User: The target is the bacterial phosphocarrier protein HPr: MKEFKYVVTDNEGIHARPAGELVKLVKGFESTISIEKEGKKVDCRKLLALMGLGVKKGHEVTFTIEGADEEAAYEAVSKFMQENL

The starting minibinder has 94 residues: SMTIKEQMKDLLLQIAEVIFEFIKDLREKDPELADKAEDKLDEVADKAPDNYAKAVRIMMQELAFLKRQIPESKEKLEKMKKLLKKLKKVVGSQ

Modelled complex:
């Protein structure tokens, strides 16, 4: 299991476009990838649930990644967040 | 220069943004119905790469349903009008 925290810097937060790209990225991995904000945890494969977290600029989120390819998924998701959000 | 598939994918994401706002309002009134709508639409979005045009049509139908379930809002009505205009532009080019 891999876990990391990230403070969102995008002015519009995790809106539909970056959420859609994150879902696409996550679907490329076997691992279960979850995102949590303030105790609410959702599957990163679910576009509407992901958007429903209401993540805005300055909010901290926690990713939990578990599976056979969790090392690769961790690297990809953390890089995606830094470059896009 | 964007393909119709690319245009429909982009439109699907814009519809999802508006749907998210409608579901948020619905959840305050009827959390069970909001959960069911979210699950259905997430399933539609998951299968969207197989046929984006079909996914867009289904999501627009669900958006119309959700609109009837929540209090009217000038802001939400304007957003929905913009989506319909964009959809007609993309479909009308066929």
């Amino acid at each position: 299991m891999k876990e990391f925290k990230y403070v969102v810097t995008d002015n519009e937060g995790i809106h539909a476009r970056p959420a859609g790209e994150l879902v696409k990225l996550v679907k490329g991995f076997e691992s279960t990838i979850s995102i949590e904000k303030e105790g609410k945890k959702v599957d990163c494969r679910k576009l509407l649930a992901l958007m429903g977290l209401g993540v805005k600029k300055g909010h901290e989120v926690t990713f939990t990644i578990e599976g056979a390819d969790e090392e690769a998924a961790y690297e990809a998701v953390s890089k995606f967040m830094q470059e896009n959000l | 220069s964007m393909t119709i598939k690319e245009q429909m994918k982009d439109l699907l994401l814009q519809i999802a943004e508006v749907i998210f706002e409608f579901i948020k309002d619905l959840r305050e009134k009827d959390p069970e119905l909001a959960d069911k709508a979210e699950d259905k639409l997430d399933e539609v979005a998951d299968k969207a790469p197989d046929n984006y045009a079909k996914a867009v049509r289904i999501m627009m139908q669900e958006l119309a349903f959700l609109k009837r379930q929540i209090p009217e809002s000038k802001e939400k009505l304007e957003k929905m009008k913009k989506l319909l205009k964009k959809l007609k532009k993309v479909v009308g080019s066929q």

Where do they meet?

Expert: The binder's first two helices face a mostly helical site on HPr, including nonpolar L47, L48 and M51 and positively charged R17, K24 and K27. All structures and outcomes here are computed, so experiments might disagree. Each design is made from the template, the best binder so far, and compared with it.

User: Would F20Y with E38Y bind more weakly than the starting template, or more strongly?

Expert: More weakly, by prediction. Binder F20 rests against target M51 and G52, and binder E38 against target L48. The variant has no reliable placement, so neither tyrosine can be singled out.

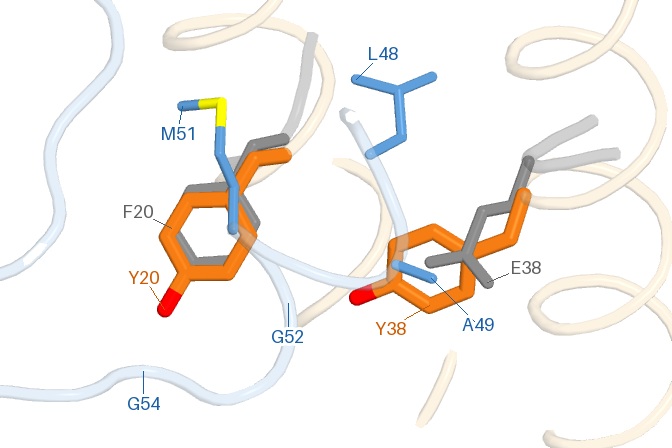
F20Y and E38Y near target L48, M51 and G52, with old side chains gray, new ones orange and target residues blue. These views use one predicted model apiece and draw its polar contacts as dashes; some don't hold up in repeat predictions, and the text doesn't count them.

User: True or false: D10Y with L13T binds less tightly than the template.

Expert: True, as modelled. Tyrosine removes the charge behind binder D10's salt bridge to target R17, and threonine shortens binder L13, which grazes that arginine. Either could matter, but the new arrangement is uncertain.

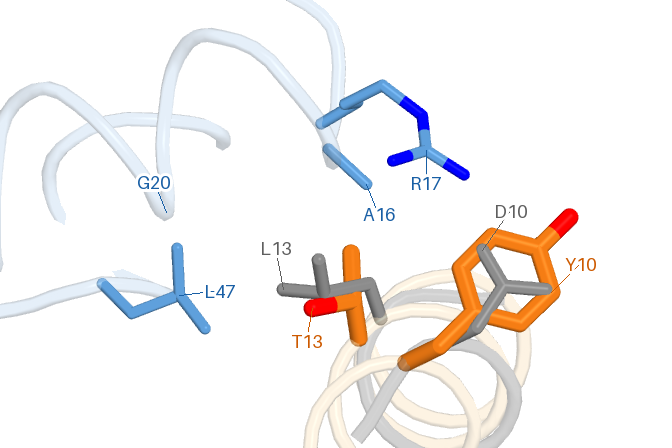
D10Y and L13T near target A16, R17, G20 and L47.

User: Is the binder worse after A16K and L41F?

Expert: Yes, predicted binding is worse. Binder A16 and L41 both lightly touch target L48. Larger residues may crowd this spot, though no dependable pose confirms it.

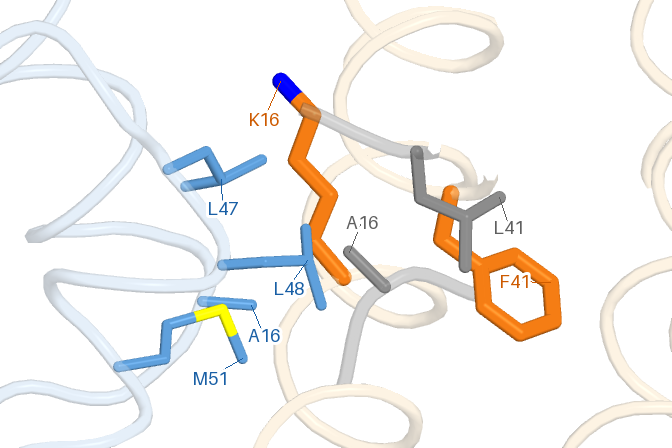
A16K and L41F overlaid on the template's pose, near target L47, L48 and M51.

User: Would D42Y with D46W bind more weakly or more strongly?

Expert: More weakly, the predictions say. Binder D42 hydrogen-bonds to the backbone of target L47, L48 and A49, while binder D46 pairs with target K27. Aromatic rings probably cannot replace those carboxylates, although their placement is unresolved.

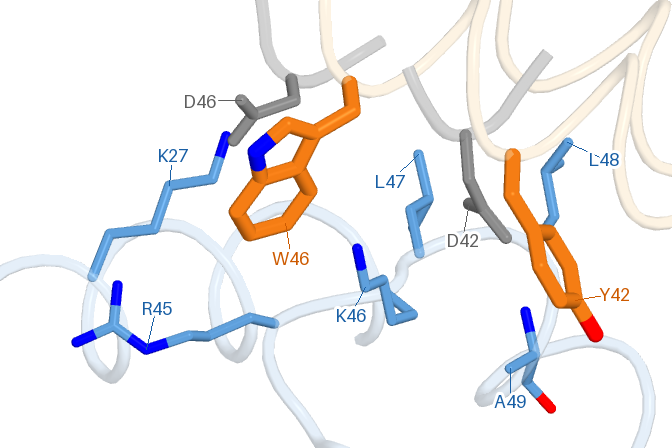
D42Y and D46W near target K27 and K46 through A49.

User: True or false: A16M with E38H loosens binding.

Expert: True, by prediction. Both binder positions adjoin target L48 in the template. Without a trustworthy pose for the variant, contacts cannot explain the decline.

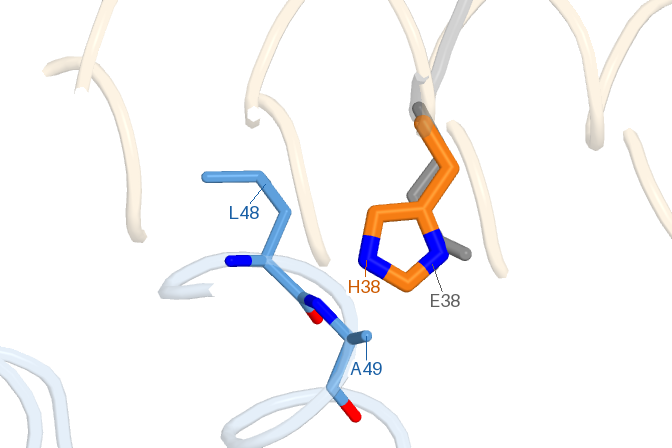
E38H overlaid on the template's pose, near target L48 and A49.

User: Do D10M and D46T make a worse binder?

Expert: Yes, it is expected to bind worse. The acids that pair with target R17 and K27 both disappear, plausibly costing electrostatic attraction. How this design would sit is unclear.

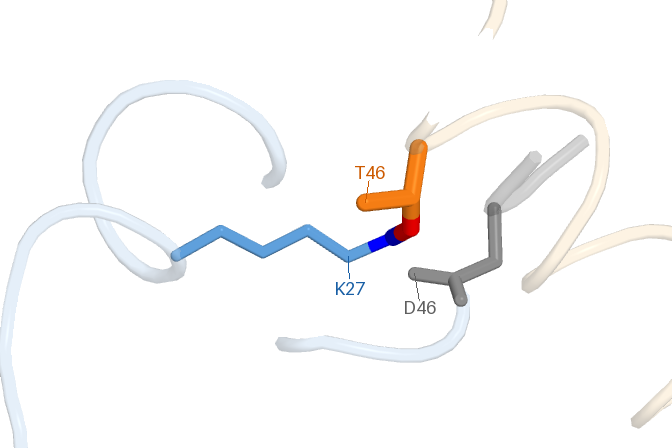
D46T near target K27.

User: Would E38L with A53D weaken binding or strengthen it?

Expert: Weaken it, as modelled. Binder E38 lies against target L48, whereas binder A53, in helix 3, has no consistent target contact. The variant cannot be placed reliably, leaving the cause open.

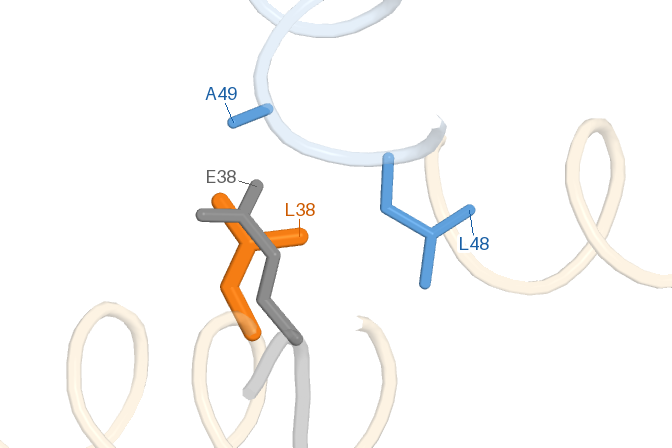
E38L near target L48 and A49.

User: True or false: E38V with A45F binds less tightly.

Expert: False; it is predicted to bind far more tightly and becomes the template. In helix 2, A45 only grazes target K27 and L47, whereas F45 nestles against L47 and L48. Binder I19 also gains contact with target L48, and binder D42 with L47. V38 touches target L48 more lightly than glutamate does. The ring probably fills a hydrophobic gap, though the two substitutions are not separated.

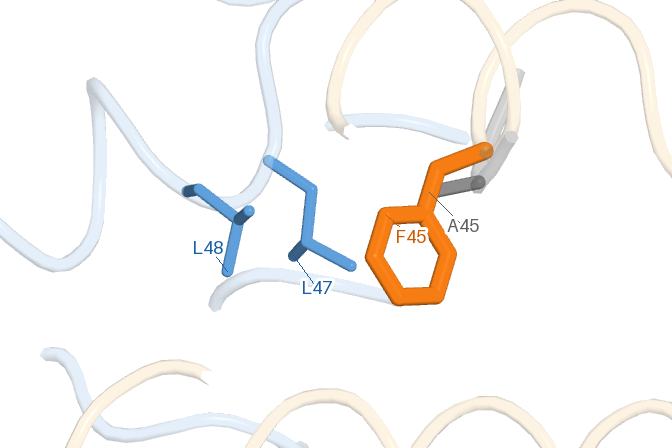
A45F near target L47 and L48.

User: Is the binder worse after L13E and A16P?

Expert: Yes, far worse in the predictions. Binder position 13 keeps its contact with target R17, and P16 meets target L47 more fully than alanine does. Those contacts don't explain the loss, but proline may disrupt helix 1.

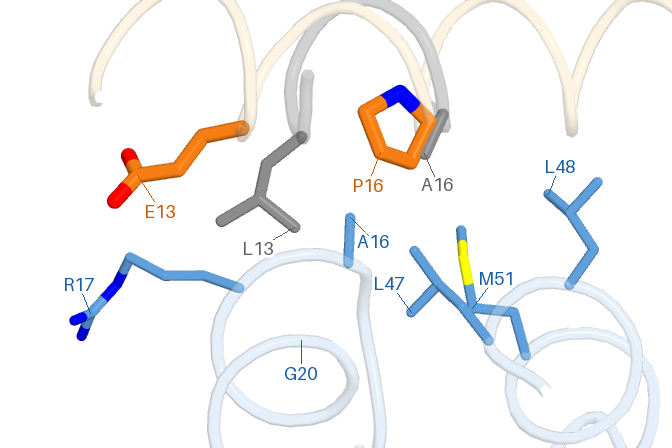
L13E and A16P near target R17, L47 and L48.

User: Would D10L with F45V bind more weakly or more strongly?

Expert: Far more weakly, by prediction. Binder L10 loses the salt bridge to target R17, and V45 reaches target L47 but no longer L48. Lost charge pairing and reduced nonpolar coverage may both contribute.

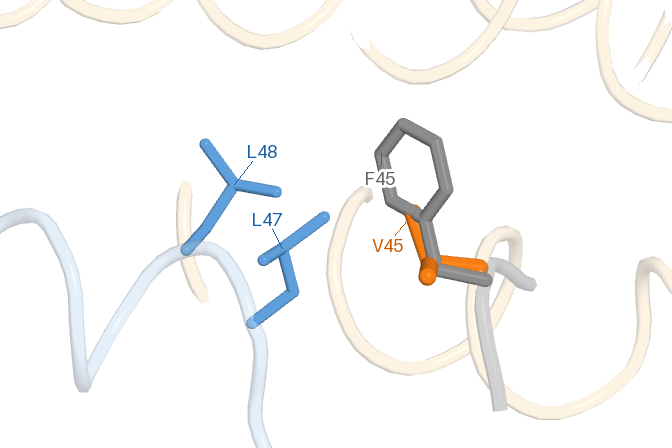
F45V near target L47 and L48.

User: True or false: L13P with E17M binds less tightly.

Expert: True, with a large computed loss. Binder L13 lies along target R17, whereas proline only brushes target A16 and may distort helix 1. Binder M17 retains glutamate's contact with target A16.

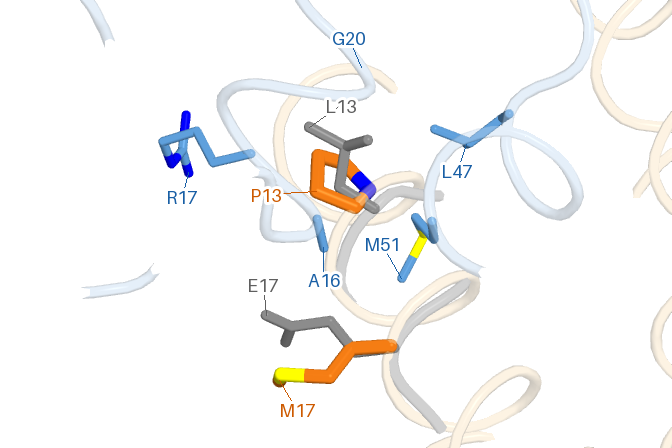
L13P and E17M near target A16, R17 and M51.

User: Do A16E and D46S make a worse binder?

Expert: Yes, predicted binding is far worse. Binder E16 presses a charge against nonpolar target L47, which is probably costly. Binder S46 only skims target K27, losing aspartate's salt bridge and the backbone hydrogen bond.

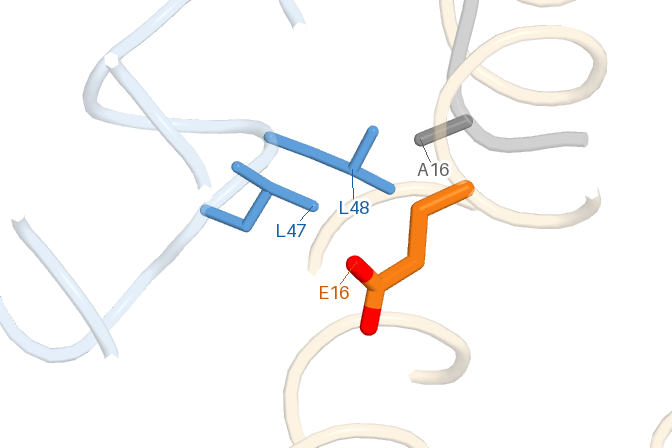
A16E near target L47 and L48.

User: Would F20V with D42Q weaken binding or strengthen it?

Expert: Weaken it, as modelled. Binder V20 keeps contact with target M51 but loses G52. Binder Q42 hydrogen-bonds to the target backbone at L48 and A49, but no longer L47. Other contacts shift too, and gains along helix 1 apparently fail to compensate.

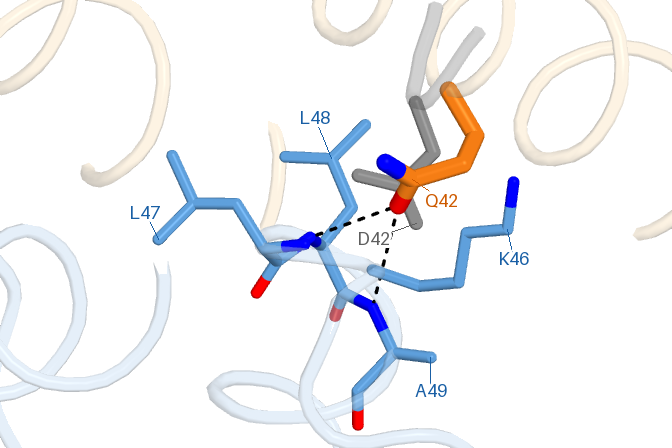
D42Q near target K46 through A49.

User: True or false: K9E with A37V binds less tightly.

Expert: False; tighter binding is predicted, and this design becomes the template. Binder K9, in helix 1, sits near the like charge of target K24, whereas E9 forms a salt bridge with it. Binder A16 also settles against target L47. Neither residue at binder position 37 makes a lasting target contact, so the charge reversal is the likelier cause, though it is not tested alone.

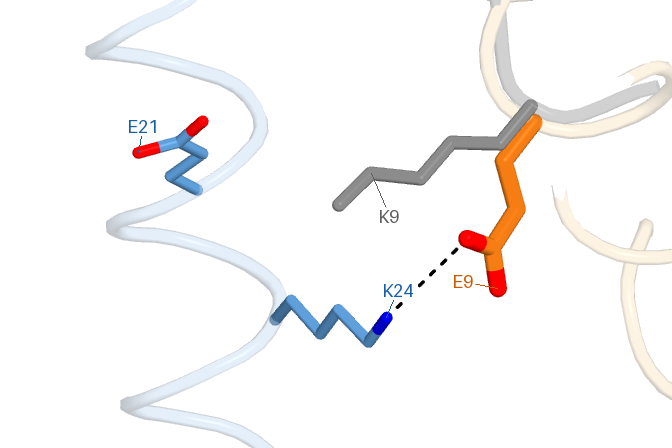
K9E near target E21 and K24.

User: Is the binder worse after A16M and D42N?

Expert: Yes, far worse by prediction. Binder N42 keeps a backbone hydrogen bond only to target L48, suggesting that a neutral amide suits this site poorly. Binder M16 still meets target L47, but its bulk may shift the interface, where binder I19 and F45 lose their packing against target L48.

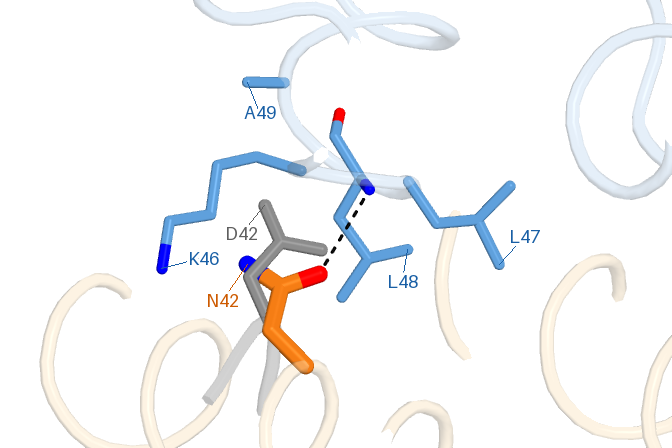
D42N near target K46 through A49.

User: Would I19R with F45H bind more weakly or more strongly?

Expert: Far more weakly, as computed. Binder R19 loses isoleucine's contact with target L48, and H45 retains only target L47. The more polar side chains presumably cover these leucines less well.

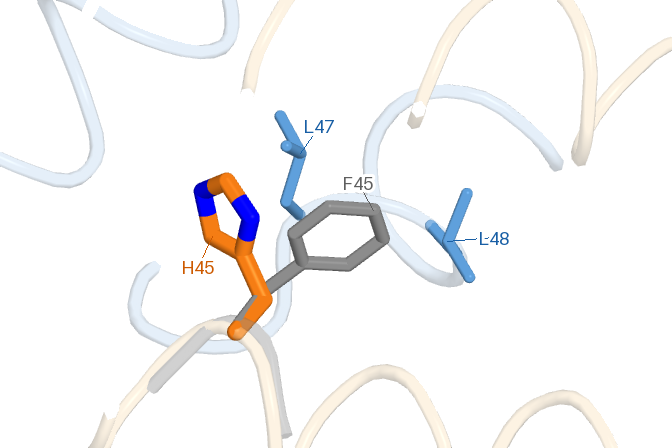
F45H near target L47 and L48.

User: True or false: L13S with A16Q loosens binding.

Expert: True, and the predicted loss is large. Binder S13 no longer reaches target R17. Binder Q16 stays against target L47 while binder F45 loses that contact, perhaps through crowding.

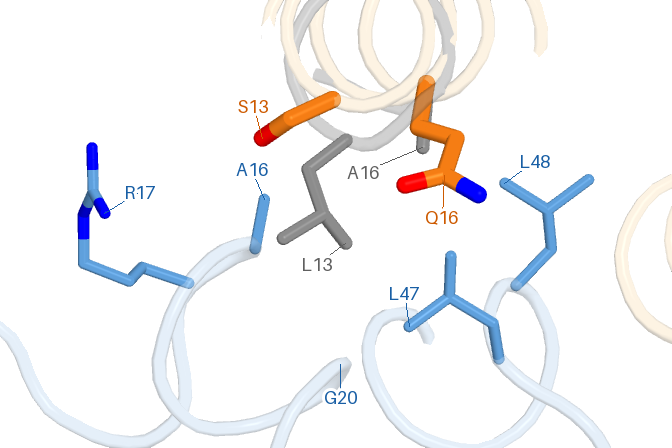
L13S and A16Q near target R17, L47 and L48.

User: Which design is best overall?

Expert: The one carrying K9E, A37V, E38V and A45F, which has a confidently modelled interface and is predicted to bind far better than the start: SMTIKEQMEDLLLQIAEVIFEFIKDLREKDPELADKVVDKLDEVFDKAPDNYAKAVRIMMQELAFLKRQIPESKEKLEKMKKLLKKLKKVVGSQ

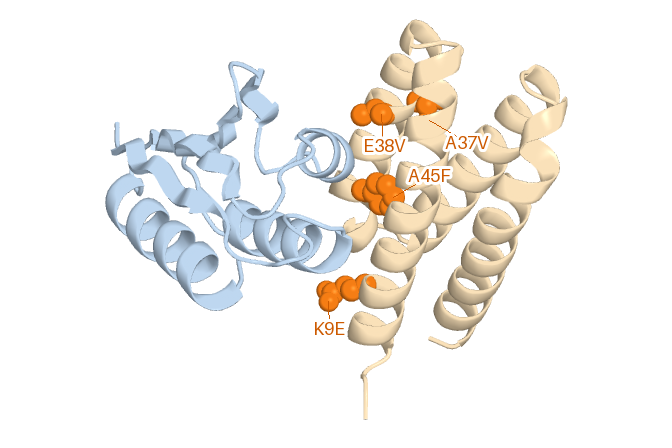
The final complex, with the target pale blue, the binder pale orange and side chains that differ from the start as orange spheres.

User: What does this target want from a binder?

Expert: The predictions favor a hydrophobic center, with binder F45 against target L47 and L48, supported by binder I19, L41 and a small A16. Nearby, binder F20 covers target M51 and G52, and binder L13 lies along target R17.

They also favor well-placed acids: binder D42 hydrogen-bonding to the target backbone from L47 to A49, and binder E9, D10 and D46 pairing with target K24, R17 and K27, respectively.

Because the substitutions come in pairs, these individual roles are inferences. The predictions argue against proline in helix 1, larger residues at binder position 16, smaller or polar replacements for F45, a positive charge facing target K24, and giving up the interface aspartates, even for similar amides at position 42.